# Designing a minibinder against SecB

The target is the preprotein translocase subunit SecB from *Streptococcus*.

Target sequence: MDKPVISLEKYEVDKINFSRTLTNEDKENGEAFDVSFSGGLTEDEKNGKVTISVTCIDKETFRKATVTVSGYFLINDTENIKEFLIVNGSAIIFPYVRSILSMVTSFDSETALLIPTVNILDIMKDKSEPK

Starting binder: LFFFVYVEKLPNGNYLLTIYTDFGIEVLEMDPDDPEMHFYAFDPEDGEFIEVKVTLEIDEDENTLTVTLRYEYNGQRFRFTFTFDLDDLN

All structures here are computer models, and every effect on binding is predicted from them rather than measured.

## The helix-facing surface and nearby loops

Round 1. The binder's Tyr20 hydrogen-bonds to the target's Glu83 and rests on Val87, Asp22 bonds to the target's Asn119 backbone, and Phe78 touches target Phe33. Would Tyr20Leu, Asp22Glu and Phe78Asp tighten or loosen the grip?

Result: Loosen it sharply, by prediction. No reliable bound structure emerges. Losing a hydrogen bond and putting charge against a phenyl ring are both plausible causes.

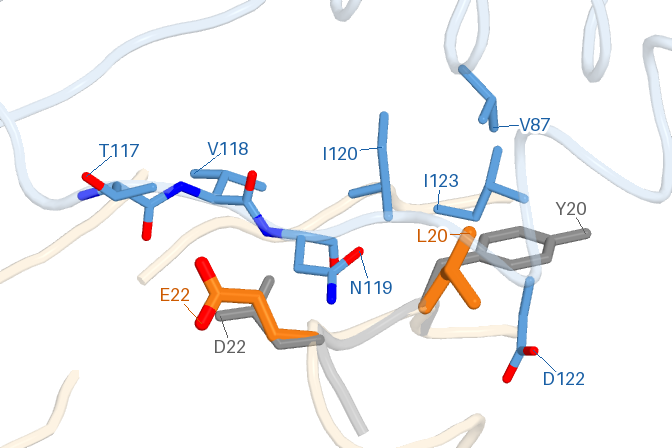
Tyr20Leu and Asp22Glu overlaid on the parent's pose near target Val87 and Asn119, with old side chains gray, new ones orange and target residues blue. These views use one predicted model apiece and draw its polar contacts as dashes; the text follows the consensus of the predictions, so the two can differ.

Round 2. The binder's Phe2 lies against the target's Phe37, Phe94 and Val118, while Phe42 makes no lasting contact. Should we expect Phe2Met and Phe42Tyr to boost binding?

Result: Yes, a boost is predicted, and both changes enter the parent sequence. Met2 keeps target Phe94 and Val118, and Tyr42 stays off the interface. Flexible methionine may fit this hydrophobic patch better.

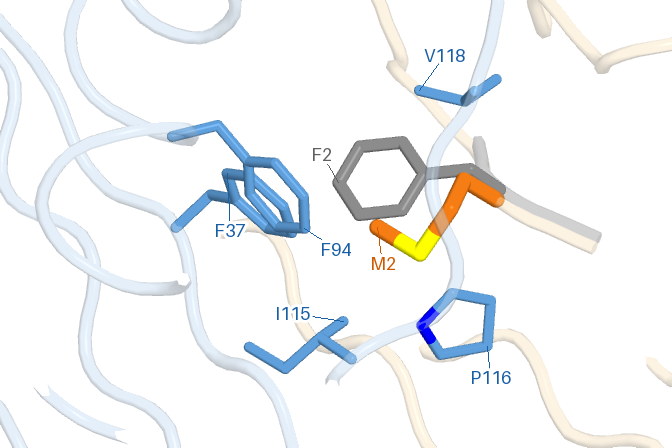
Phe2Met beside target Phe37, Phe94 and Val118.

Round 3. The binder's Tyr6 touches the target's Lys82 and Glu83, Thr18 grazes Glu83, and Arg79 forms a salt bridge with target Asp34. What do Tyr6Asn, Thr18Lys and Arg79His do to the interaction?

Result: They loosen it greatly in the model. Lys18 gains a salt bridge to target Glu83, but Asn6 loses Lys82, and His79 offers Asp34 a hydrogen bond instead of a salt bridge. The new charge pair apparently cannot cover the losses.

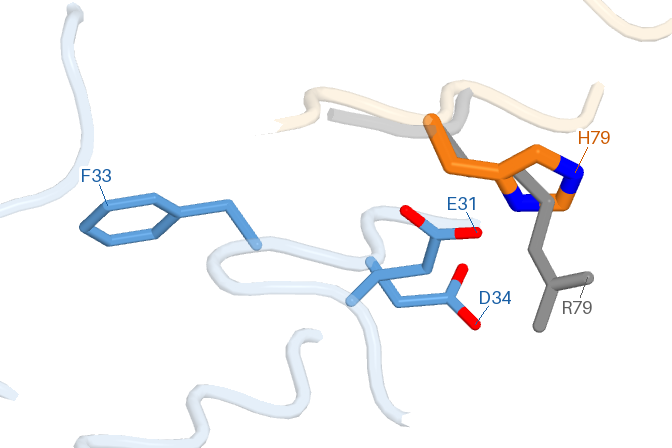
Arg79His beside target Glu31 and Asp34.

## The pairing strand and its neighbors

Round 4. The binder's Arg77 hydrogen-bonds to the target backbone at Asn29 and Gly30, Thr83 pairs with the backbone of target Phe37, and Phe84 touches target Ile86. Are Arg77Ile, Thr83Leu and Phe84Ile tolerated without loss of affinity?

Result: No, predicted affinity falls. Strand pairing survives, but Ile77 has no side-chain donors for the target's loop and Ile84 loses its contact. Either could matter.

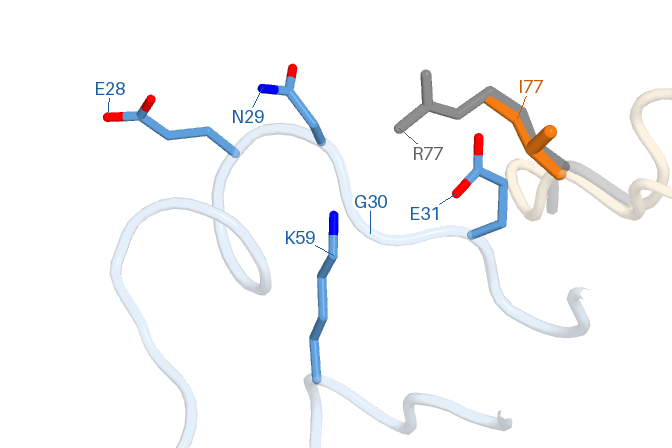
Arg77Ile beside target Asn29, Gly30 and Glu31.

Round 5. The binder's Phe4 nestles among the target's Phe37, Ser90, Ala91 and Ile120, while Tyr6 and Tyr20 both meet target Glu83. Would Phe4Leu, Tyr6Asp and Tyr20Gln strengthen or weaken the hold?

Result: Weaken it, the model says. Leu4 reaches only target Val87, Gln20 makes glancing contacts, and Asp6 puts a negative charge near Glu83. Poorer filling and repulsion probably add up.

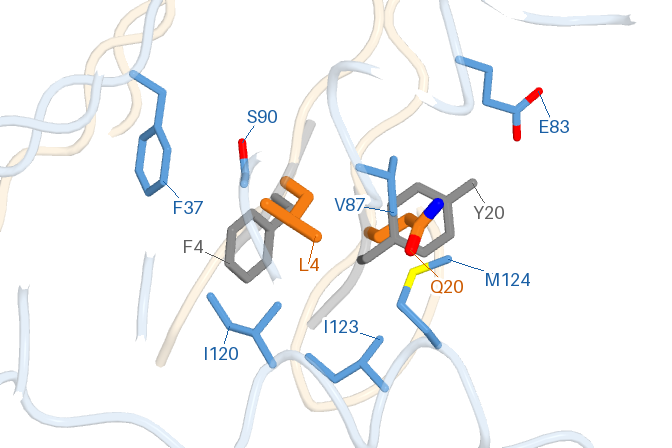
Phe4Leu and Tyr20Gln near target Phe37, Glu83 and Val87.

Round 6. The binder's Thr81 and Thr83 pair with the target's strand through their backbones, and Thr81 also touches target Ser36. Should we expect a boost from Thr81Met and Thr83Leu?

Result: No, expect a decline. Both positions keep their contacts, leaving the drop unexplained. Threonine's preference for strands may contribute.

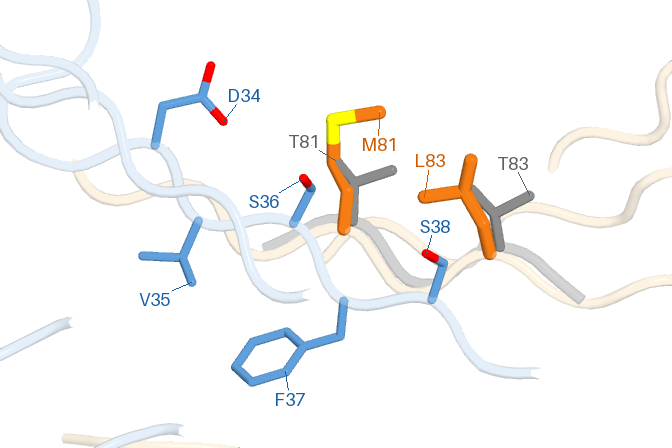
Thr81Met and Thr83Leu along target Val35 to Ser38.

Round 7. The binder's Leu1 brushes the target's Pro116, Asp22 now rests on target Val118, and Phe80 on target Val35. How do Leu1Met, Asp22Pro and Phe80Met affect the interaction?

Result: They are predicted to tighten it, and all three join the parent sequence. Met1 and Pro22 hardly touch the target, while Met80 shifts to its Phe37. The binder's Met2 gains target Val35 and Pro116, and binder Tyr73 also reaches Pro116, suggesting a better overall fit that no single change can claim.

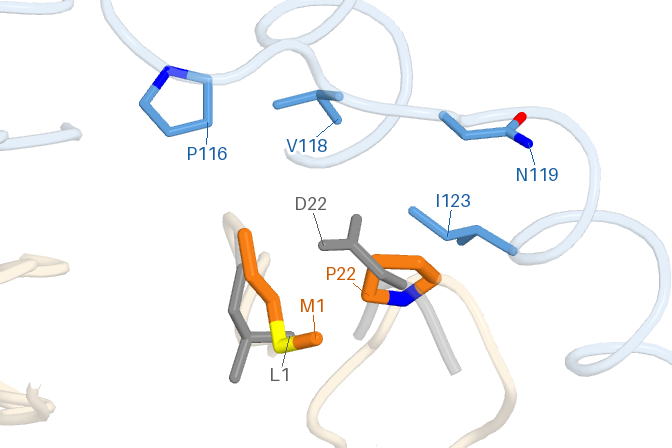
Asp22Pro and Leu1Met near target Pro116, Val118 and Asn119.

## The acidic contacts

Round 8. The binder's Tyr20 still bonds to target Glu83, and Arg79 now forms salt bridges with target Glu31 and Asp34. Can the binder take Tyr20Phe and Arg79Asn without losing affinity?

Result: No, the predicted loss is large. Phe20 lacks the hydroxyl that bonded to Glu83, and neutral Asn79 hydrogen-bonds to Asp34 but forms neither salt bridge. Both of the target's acidic sites seem less well served.

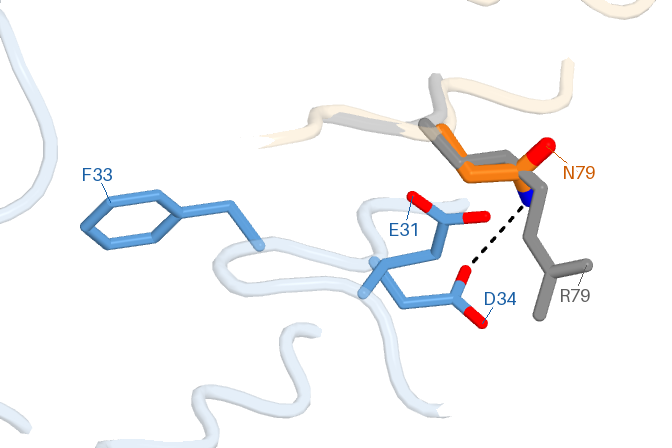
Arg79Asn beside target Glu31 and Asp34.

Round 9. The binder's Tyr6 lies on target Lys82 and Glu83, Ile25 skims target Lys131, and Thr83 makes only backbone bonds. Would Tyr6Arg, Ile25Phe and Thr83Tyr tighten or loosen the grip?

Result: Neither, likely, so the parent sequence stays. Arg6 forms a salt bridge with target Glu83, Phe25 meets target Pro130, and Tyr83 covers target Ser36 and Ser38. The binder's Tyr20 and Asp88 lose hydrogen bonds, perhaps cancelling those gains.

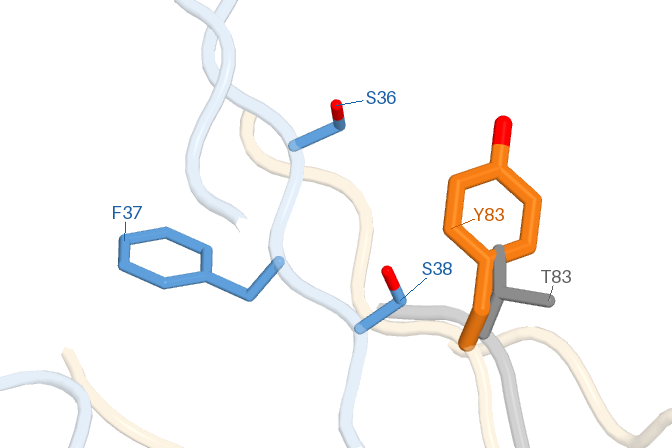
Thr83Tyr beside target Ser36, Phe37 and Ser38.

Round 10. The binder's Arg77 holds the target's loop at Asn29 and Gly30, and Arg79 pairs with target Glu31 and Asp34. Should Arg77Leu and Arg79Glu improve binding?

Result: No, expect a steep decline. The model cannot place the binder with confidence. Two positive charges vanish and a negative one arrives, which probably repels this acidic stretch.

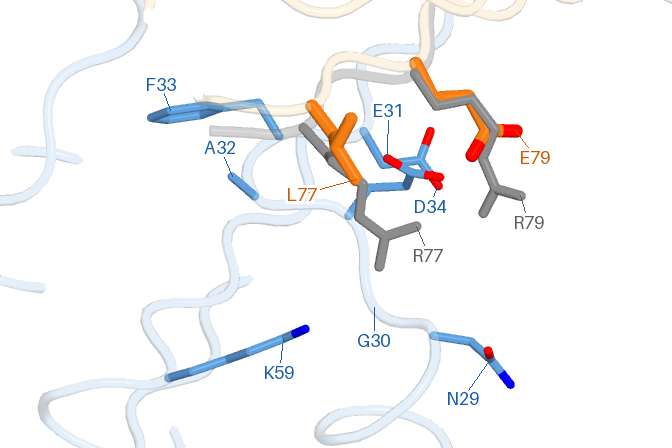
Arg77Leu and Arg79Glu by target Asn29, Glu31 and Asp34.

Round 11. The binder's Phe4 sits among target Phe37, Ser90, Val118, Ile120 and Ile123. Binder Arg77 holds the target's loop, and Phe78 touches target Phe33 and Pro116. What happens with Phe4Tyr, Arg77Glu and Phe78Val?

Result: The modelled interaction loosens greatly. Val78 keeps both partners, but Tyr4 shifts toward target Val87 and Ala91, and Glu77 loses its side-chain bonds to the loop while facing target Glu31. Repulsion and an awkward hydroxyl are both suspects.

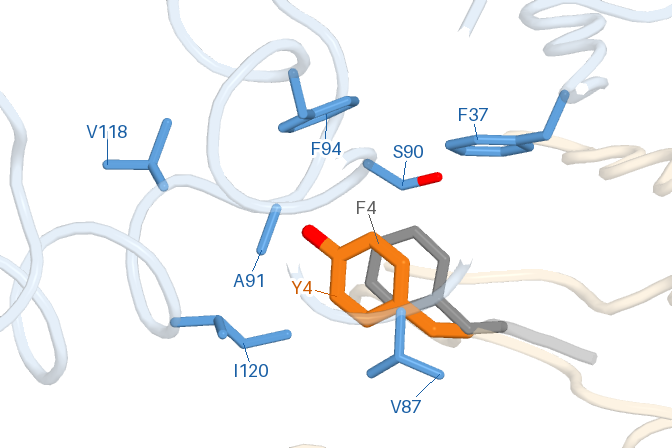
Phe4Tyr among target Phe37, Val87, Ser90 and Ala91.

Round 12. The binder's Arg79 bridges target Glu31 and Asp34, and the backbone of binder Asp88 bonds to target Lys82. Are Arg79Glu and Asp88Glu tolerated?

Result: No, predicted affinity drops heavily, with no trustworthy pose. Asp88Glu is chemically mild, so the charge reversal at 79, shared with round 10, is the likelier cause.

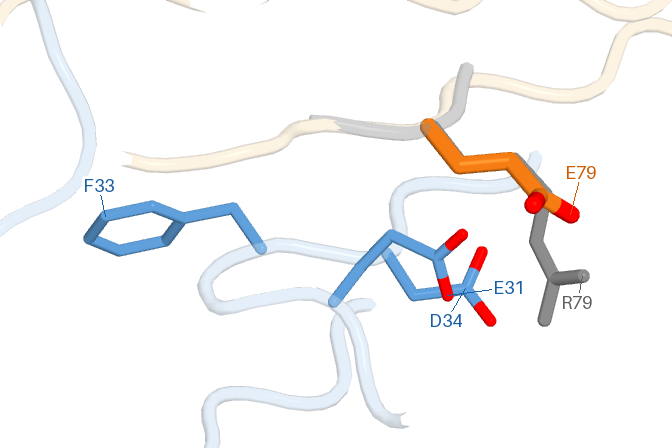
Arg79Glu overlaid on the parent's pose near target Glu31 and Asp34.

Round 13. The binder's Tyr20 bonds to target Glu83, Ile25 grazes target Lys131, and Arg79 holds its two salt bridges. Would Tyr20Ile, Ile25Trp and Arg79Asn firm up or relax the grip?

Result: Relax it considerably, by prediction. Trp25 spreads over the target's tail from Asp126 to Lys131, but the Glu83 bond and both salt bridges disappear. Extra contact with a probably mobile tail seems a poor substitute.

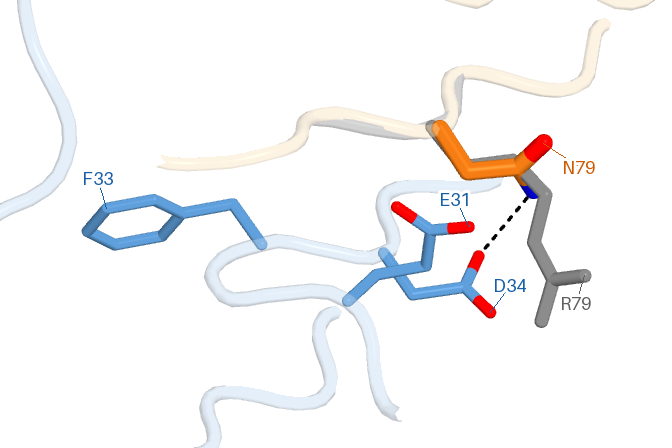
Arg79Asn near target Glu31, Phe33 and Asp34.

## Around the target's Phe33 and Phe37

Round 14. The binder's Phe4 and Phe82 both press on target Phe37, with Phe4 also reaching Val118 and Ile120. Should we expect a gain from Phe4Trp and Phe82Ile?

Result: No, expect a large decline. Both retain Phe37, but Trp4 trades target Ser90, Val118 and Ile120 for Ile86 and Val87, and binder Tyr20 loses its hydrogen bond. The larger ring may push the interface out of alignment.

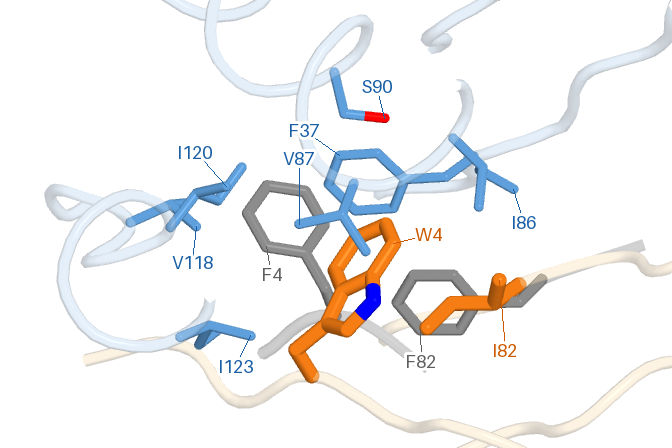
Phe4Trp and Phe82Ile around target Phe37, Ile86 and Val87.

Round 15. The binder's Tyr20 spans target Glu83, Val87 and Ile123, while Met80 touches target Phe37. What do Tyr20Asn and Met80Val do to the interaction?

Result: They loosen it in the model. Val80 keeps Phe37, but Asn20 only brushes target Asp122. It seems too short to replace tyrosine's packing or hydrogen bond.

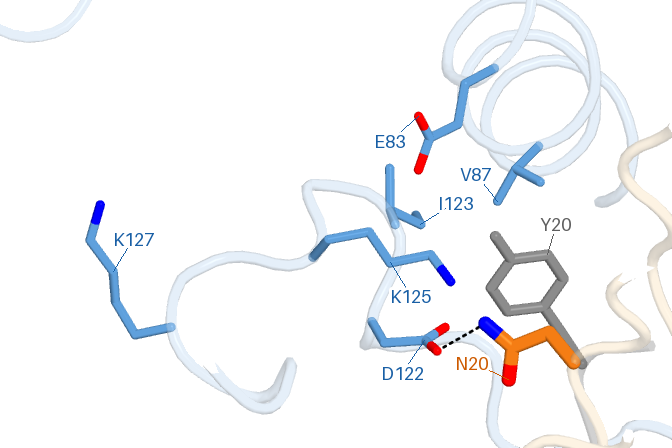
Tyr20Asn near target Glu83, Val87, Asp122 and Ile123.

Round 16. The binder's Phe23 has no consistent target contact, and Phe78 touches target Phe33 and Pro116. Are Phe23Glu and Phe78Ile tolerated without loss of affinity?

Result: Yes, predicted affinity even improves, and both are kept. Ile78 retains its partners, Glu23 stays off the target, and binder Pro22 now meets target Asn119. Contacts explain little here, though isoleucine suits a strand and glutamate may suit a loop better than phenylalanine.

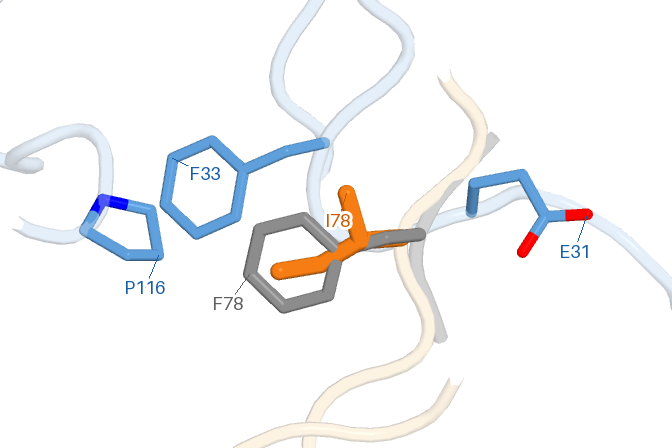
Phe78Ile beside target Phe33 and Pro116.

## What SecB wants from a binder

The best design comes from round 16 and is predicted to bind far better than the start. It carries Leu1Met, Phe2Met, Asp22Pro, Phe23Glu, Phe42Tyr, Phe78Ile and Phe80Met.

Final binder: MMFFVYVEKLPNGNYLLTIYTPEGIEVLEMDPDDPEMHFYAYDPEDGEFIEVKVTLEIDEDENTLTVTLRYEYNGQRIRMTFTFDLDDLN

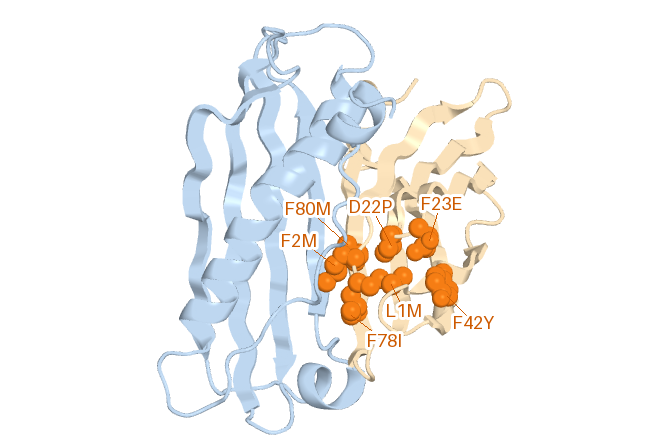
The whole final complex, with the target pale blue, the binder pale orange and changed side chains as orange spheres.

Changes always came in groups, so preferences at single positions are inferences. The predictions favor a binder strand, residues 77 to 83, paired with the target's backbone from Ala32 to Phe37. That strand does best with Arg77 reaching the target's loop, Arg79 facing its Glu31 and Asp34, and threonine at 81. Its hydrophobic side, Ile78, Met80 and Phe82, covers target Phe33, Pro116 and Phe37.

Alongside, the predictions favor flexible Met2 against target Phe94 and Val118, Phe4 between the target's Phe37 and its helix, and Tyr20 offering both a ring to target Val87 and a hydroxyl to Glu83. Every variant replacing Phe4, Tyr20, Arg77 or Arg79 fares worse. Avoid acidic side chains at binder positions 6, 77 and 79, and avoid trading salt bridges and hydrogen bonds for extra contact at the rim.